User: My target is the ATP synthase epsilon chain from Actinomyces: MAGALSVEVVSRDGGRAWTGQAAQVTVPLADGQLGVLPGRQPVLALVGRGAVRIVSDDGVVKVPVAGGFCSVDHDVITVAADAAGDGAGQARVSDELAEAVNASDAED

The starting design is a 63-residue minibinder: PSEEEKEEIIQRLEAMFFEKLYSKVVEYLRKYGMNTEGLEEFIKDLREIREEFLKLKEEVENQ

A model of the two together, with the target as the first chain:
Amino acid sequence: MAGALSVEVVSRDGGRAWTGQAAQVTVPLADGQLGVLPGRQPVLALVGRGAVRIVSDDGVVKVPVAGGFCSVDHDVITVAADAAGDGAGQARVSDELAEAVNASDAED
Amino acid sequence: PSEEEKEEIIQRLEAMFFEKLYSKVVEYLRKYGMNTEGLEEFIKDLREIREEFLKLKEEVENQ
């Protein structure tokens, strides 16, 4: 079994930090972690600073990421990070997603 | 086009689709915040955008 999840980790500048198939993925969030196995229901989450852990037939890969969002749908995972790969631990992260959430609260 | 030209085109497409997806997420969050109203339909829209990108990427790779 090659893996049942299709995974892309991409960065704002168009770099593809990782793409492939996986059996399990863990995504860092601002206040925890998001674990993904095949069959997970649709999810939208805000990515924190840490590493995406990808388990595949070839072993475990950790991709550093900072910021952005993660979406999951029908076993397809997209991690669209403000920064991914080398240097992500020190990269600037956009406030735009967090500000959008705050703006929604203020308008109510 | 050379393989280097194809990779450059793909990177530009990926950056363009990153910003398209990102702006959609910003719009969703401004409207619904942390609520899950309309989330399934919104996530479907994101998937359709990604699928369109993958078709364009495949076309570039097959030139």

How does it sit on the target?

Model: It lays two helices against the target. On the first, binder Phe18 rests on target Ser11, Arg12, Ala80 and Ala81, while binder Tyr22, Val25 and Leu29 gather around target Leu97. On the second, binder Phe42 and Ile43 meet target Leu44, and binder Arg47 and Arg50 form salt bridges with target Asp73 and Glu8, respectively. All structures and binding changes here are computed predictions, not measurements.

User: Relative to the start, is the p.Ile43Glu candidate a tighter or a looser binder?

Model: Much looser, by prediction. Binder Ile43 lies against target Pro42, Leu44 and Asp73, and with glutamate there is no reliable model of the complex. A negative charge probably suits neither the nonpolar neighbors nor the aspartate.

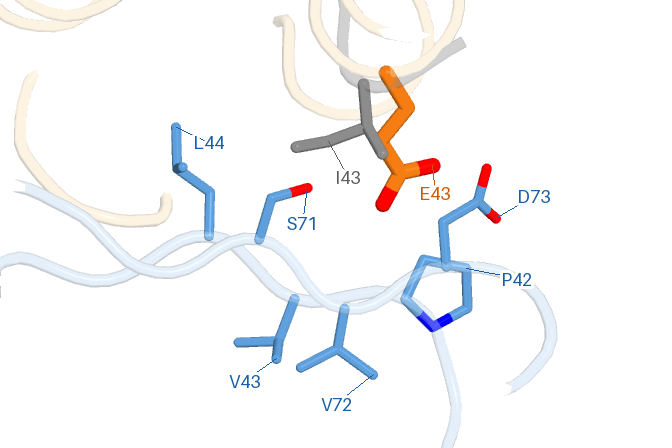
The p.Ile43Glu site near target Pro42, Leu44 and Asp73, with the old side chain gray, the new one orange and target residues blue. Only one of the repeated predictions is pictured each time, with dashes for its possible hydrogen bonds; only those that persist from model to model count as bonds in the text.

User: Does p.Arg50Asn give better affinity than the start has?

Model: No, predicted affinity is poorer. The salt bridge to target Glu8 disappears, and asparagine only grazes target Glu8, Val76 and Thr78. It seems to lack the reach and charge that serve arginine here.

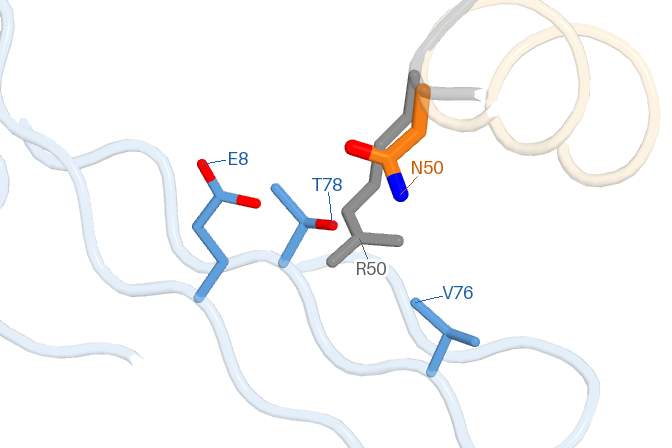
The p.Arg50Asn site with target Glu8, Val76 and Thr78.

User: Would p.Tyr22Gly be preferred for engaging the target?

Model: No, the start is expected to bind far better. Binder Tyr22 nestles among target Arg12, Phe69, Glu96 and Leu97, and the glycine candidate cannot be placed with confidence. Removing the ring likely leaves a gap, and glycine may also destabilize the helix.

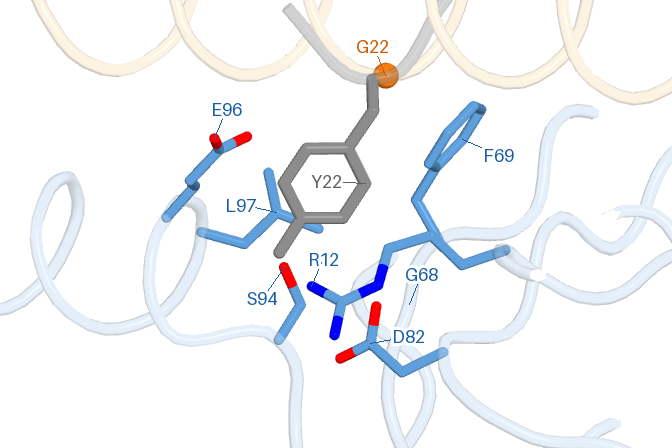
The p.Tyr22Gly site with target Arg12, Phe69, Glu96 and Leu97.

User: Do p.Tyr22His and p.Arg30His together make the binder stickier?

Model: No, it is modelled as about equally sticky, so the start stays. Binder His22 keeps tyrosine's contacts with target Phe69, Glu96 and Leu97 and hydrogen bonds to target Arg12 and Glu96. Binder His30 touches target Ala100 as arginine did. A polar ring may be an adequate substitute at 22, though the two mutations could offset each other.

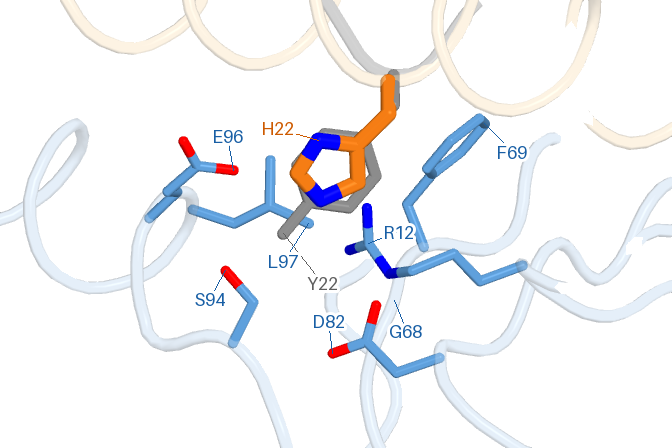
The p.Tyr22His site with target Arg12, Phe69, Glu96 and Leu97.

User: Is a candidate with p.Phe17Tyr and p.Ile43Met tighter or looser than the start?

Model: Much tighter in the prediction, making it the best design so far. Binder Phe17, on the first helix, had no consistent contact, whereas tyrosine lies on target Glu8 and Val10 and hydrogen bonds to that glutamate. Binder Met43 keeps target Pro42 and Asp73 and exchanges target Leu44 for Val43. Binder Tyr22 also gains a hydrogen bond to target Arg12. The added hydroxyl and the flexible methionine may both help, but neither can be credited alone. Both carry forward.

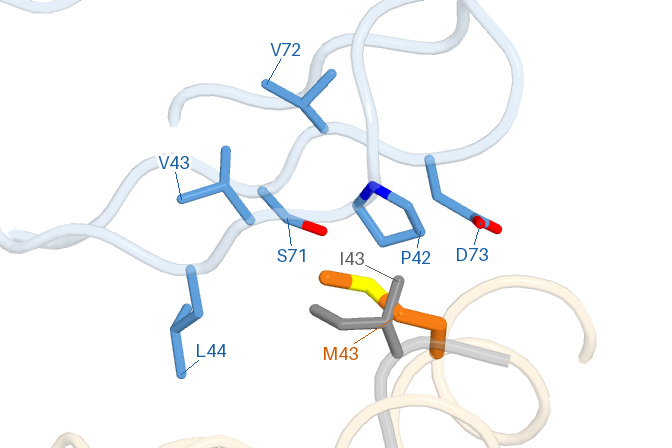
The p.Ile43Met site with target Pro42, Val43, Leu44 and Asp73.

User: Does p.Phe18Glu improve on that design's affinity?

Model: No, computed affinity is far poorer. Binder Phe18 covers target Val10, Ser11, Arg12, Ala80 and Ala81, and glutamate yields no dependable bound arrangement. Despite the nearby arginine, this patch appears to prefer a broad nonpolar face to a charge.

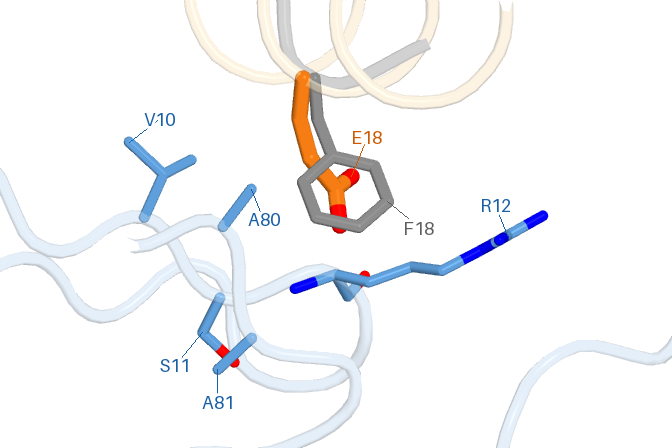
The p.Phe18Glu site with target Val10, Ser11, Arg12, Ala80 and Ala81.

User: Would p.Glu14Arg be preferred over the best design so far?

Model: Yes, it is predicted to bind better, and it is kept. Binder Glu14, on the first helix, rested against target loop residues Gly14 and Arg16. Arginine hydrogen bonds to the backbone of target Gly14, plausibly because it can donate to a carbonyl as glutamate cannot. Binder Gln11 also reaches target Gly15, and binder Lys57 no longer sits near the like charge of target Arg16.

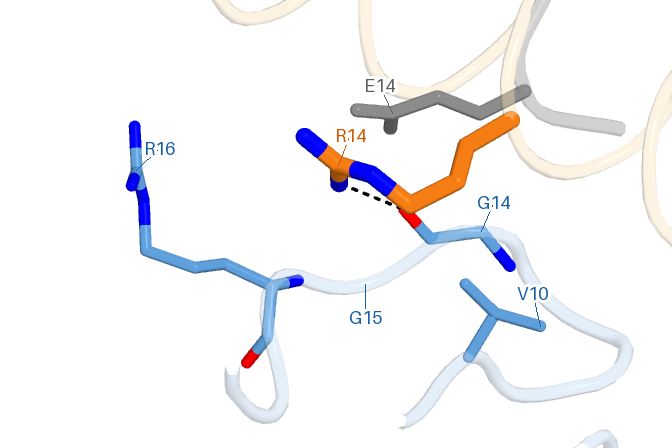
The p.Glu14Arg site with target Gly14, Gly15 and Arg16.

User: Does p.Met43Lys make this updated binder stickier?

Model: No, it is predicted to be less sticky. Methionine leaned on target Val43 and Asp73. Lysine hydrogen bonds to target Ser71 and the backbones of target Val43 and Val72, while binder Leu39 loses target Pro42. The new bonds may not repay the cost of partly burying a charge.

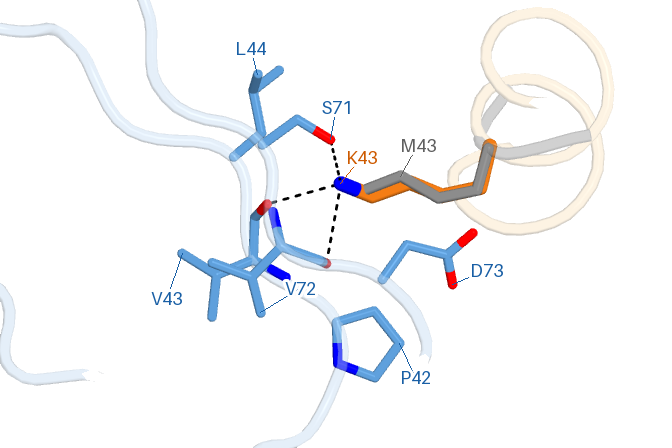
The p.Met43Lys site with target Val43, Ser71, Val72 and Asp73.

User: With p.Gln11Ser and p.Arg14Glu, is binding tighter or looser than in the best design so far?

Model: Looser, as modelled. Binder Gln11 and Arg14 hydrogen bonded to the backbones of target Asp13 and Gly14, respectively. Serine makes no lasting contact, and glutamate simply rests against target Gly15 and Arg16. Losing those bonds probably weakens the hold on this loop, although the serine's share is unclear.

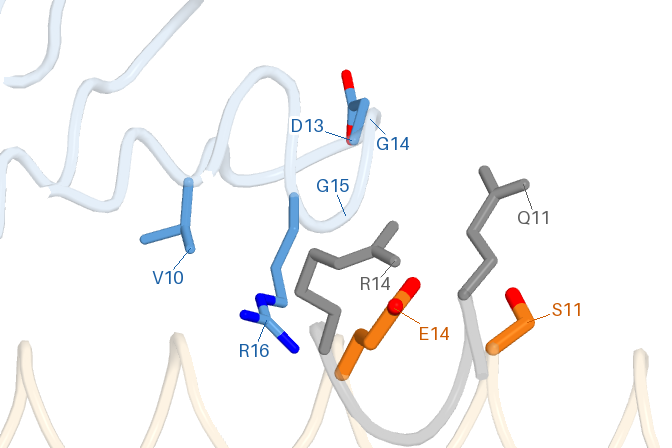
The p.Gln11Ser and p.Arg14Glu sites with target Asp13, Gly14, Gly15 and Arg16.

User: Does p.Phe18Thr give better affinity?

Model: No, poorer affinity is expected. Of the patch under the phenylalanine, threonine reaches only target Arg12. Binder Tyr22 shifts toward target Gly68 and Ala80, and binder Gln11 loses its bond to target Asp13. Threonine looks too small to cover this surface.

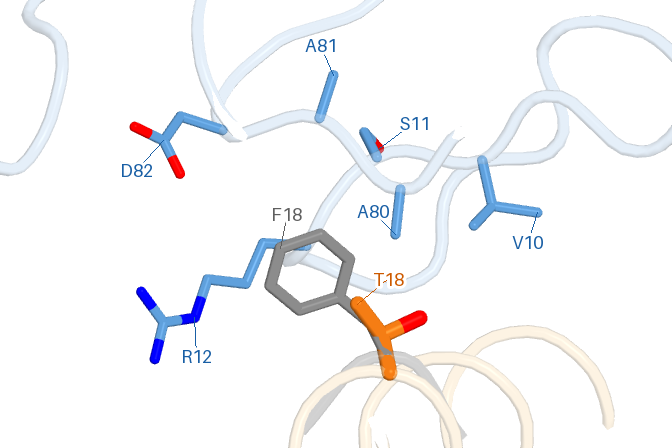
The p.Phe18Thr site with target Val10, Arg12, Ala80 and Ala81.

User: Would p.Phe18Leu be preferred over the best design so far?

Model: No, the design with phenylalanine is predicted to bind far better. Leucine retains target Ser11, Arg12 and Ala80 but misses Val10 and Ala81, and binder Gln11 lets go of the target loop. Being nonpolar is apparently not enough. The contacts do not clearly explain why leucine fares worse than threonine.

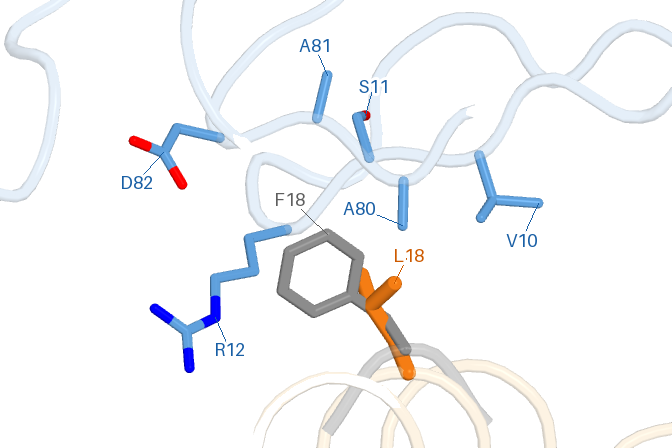
The p.Phe18Leu site with target Val10, Ser11, Arg12, Ala80 and Ala81.

User: Do p.Glu19Met and p.Met34Gly make the binder stickier?

Model: No, it is computed to be about equally sticky, and neither is kept. Binder position 19 trades a salt bridge with target Arg12 for a glancing touch, and position 34, in the binder's connecting loop, loses target Val101. Those contacts may be dispensable, or made up for as binder Tyr22 hydrogen bonds to target Ser94 and binder Leu29 meets target Leu44.

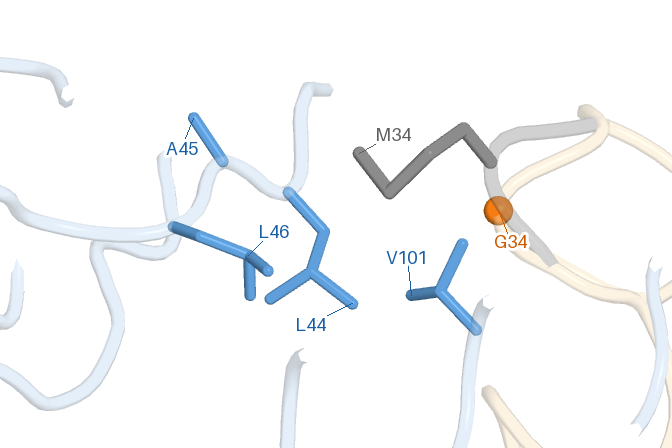
The p.Met34Gly site with target Leu44, Leu46 and Val101.

User: Is the p.Tyr22Phe candidate tighter or looser than the best design so far?

Model: Much looser, by prediction. The ring still meets target Glu96 and Leu97, but leaves target Phe69 for Arg12 and Val93, and binder Tyr17 loses target Val10. A polar group may help position the ring, which would fit the histidine result. That is tentative, since Tyr22 has no steady hydrogen bond to the target in the best design so far.

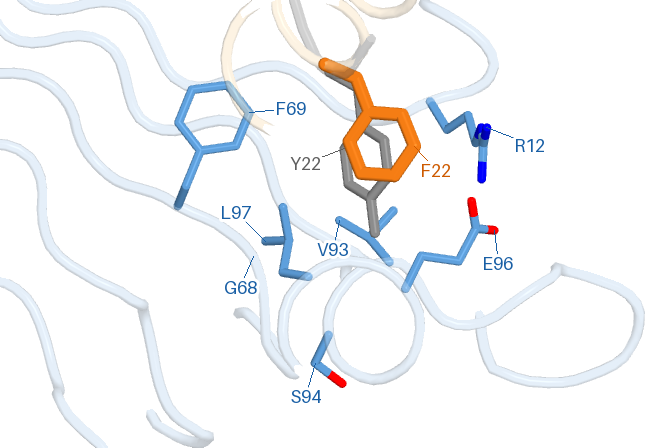
The p.Tyr22Phe site with target Arg12, Phe69, Val93, Glu96 and Leu97.

User: Do p.Leu21Ile and p.Arg50Val give better affinity?

Model: No, predicted affinity is far poorer. Binder position 21, on the first helix, touches target Phe69 either way. Valine at 50 gives up the salt bridge to target Glu8 and the contact with target Val76, and binder Tyr17 loses target Glu8 and Val10. The earlier asparagine result points toward position 50, but the isoleucine may contribute.

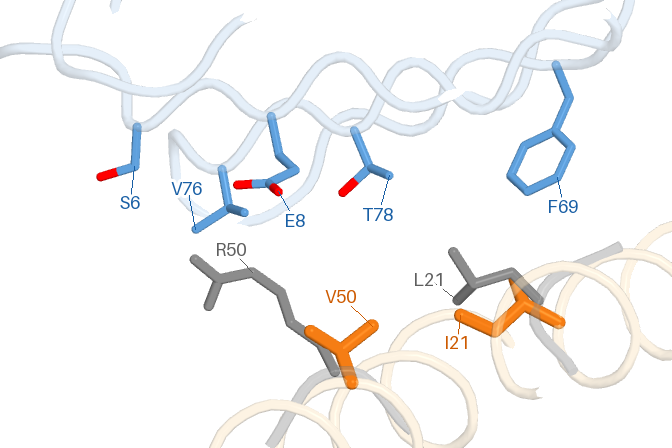
The p.Leu21Ile and p.Arg50Val sites with target Glu8, Phe69 and Val76.

User: Would p.Phe42Leu be preferred for engaging the target?

Model: Yes, it is expected to bind better and becomes the best design so far. Phenylalanine pressed on target Leu44, which leucine only brushes, while binder Met43 regains target Pro42. A smaller side chain might let the second helix settle, but the contacts offer only a partial explanation.

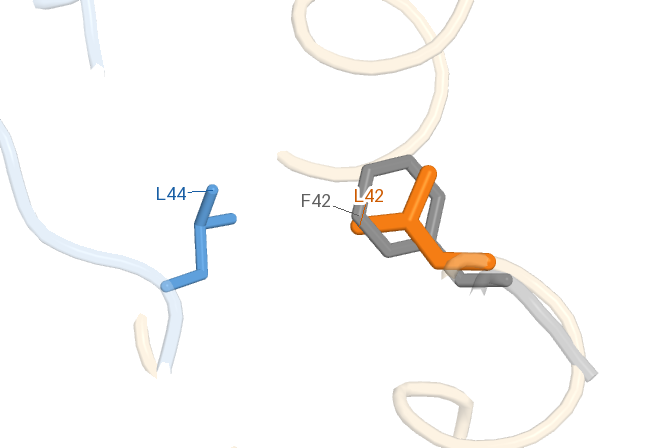
The p.Phe42Leu site with target Leu44.

User: Do p.Val26Arg and p.Arg47Gln make that design stickier?

Model: No, it is modelled as about equally sticky, so neither carries forward. Binder position 26, on the first helix, moves from target Glu96 to Leu97, and glutamine at 47 drops the salt bridge to target Asp73. Either that bridge matters little or the new arginine compensates.

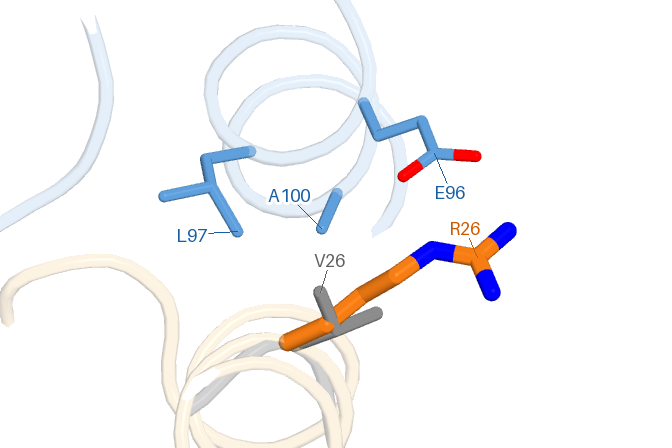
The p.Val26Arg site with target Glu96, Leu97 and Ala100.

User: Is the p.Phe18Val candidate tighter or looser than the best design so far?

Model: Looser, in the prediction. Valine holds target Val10, Ser11 and Arg12 but falls short of Ala80 and Ala81. Binder Tyr22 again shifts toward target Ala80, and binder Gln11 leaves the target loop. The full ring seems necessary to span this patch.

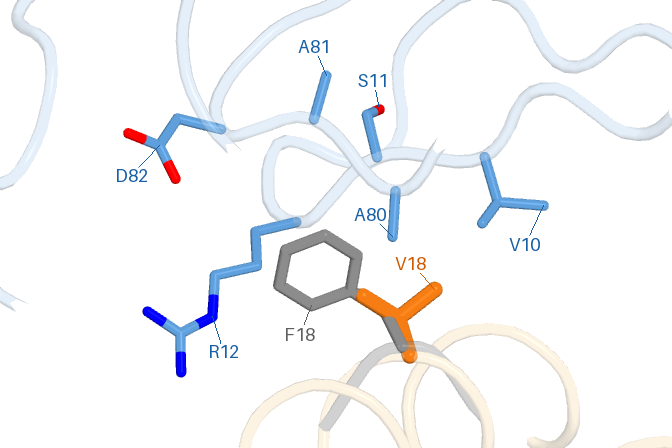
The p.Phe18Val site with target Val10, Ser11, Arg12, Ala80 and Ala81.

User: Which design ranks best overall?

Model: The one carrying p.Glu14Arg, p.Phe17Tyr, p.Phe42Leu and p.Ile43Met. It is predicted to bind far better than the start, with a confidently modelled interface.

Its sequence is: PSEEEKEEIIQRLRAMYFEKLYSKVVEYLRKYGMNTEGLEELMKDLREIREEFLKLKEEVENQ

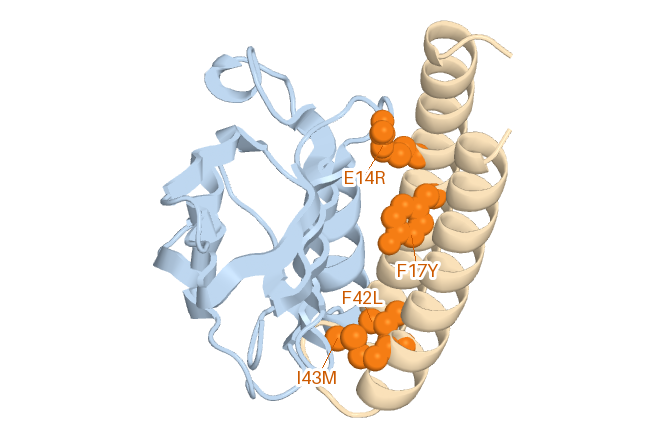
The whole final complex, with the target pale blue, the binder pale orange and side chains that differ from the start as orange spheres.

User: What does this target want from a binder?

Model: The predictions favor two aromatic anchors on the binder's first helix: phenylalanine at 18, spanning target Val10, Arg12 and Ala81, and tyrosine at 22, against target Phe69 and Leu97, where histidine may also serve. They favor long hydrogen bond donors facing the backbone of target Asp13 and Gly14, namely binder Arg14 and possibly Gln11. Target Glu8 is best met by binder Arg50 along with Tyr17, although that tyrosine's benefit appears only jointly with Met43. Near target Pro42 and Leu44, they favor nonpolar side chains, with leucine at binder 42 and methionine at 43.

They disfavor smaller or charged replacements at binder 18, glycine or phenylalanine at 22, either charge at 43, and short neutral side chains at 50. The salt bridges from binder 19 and 47 look more negotiable, though that rests on paired mutations.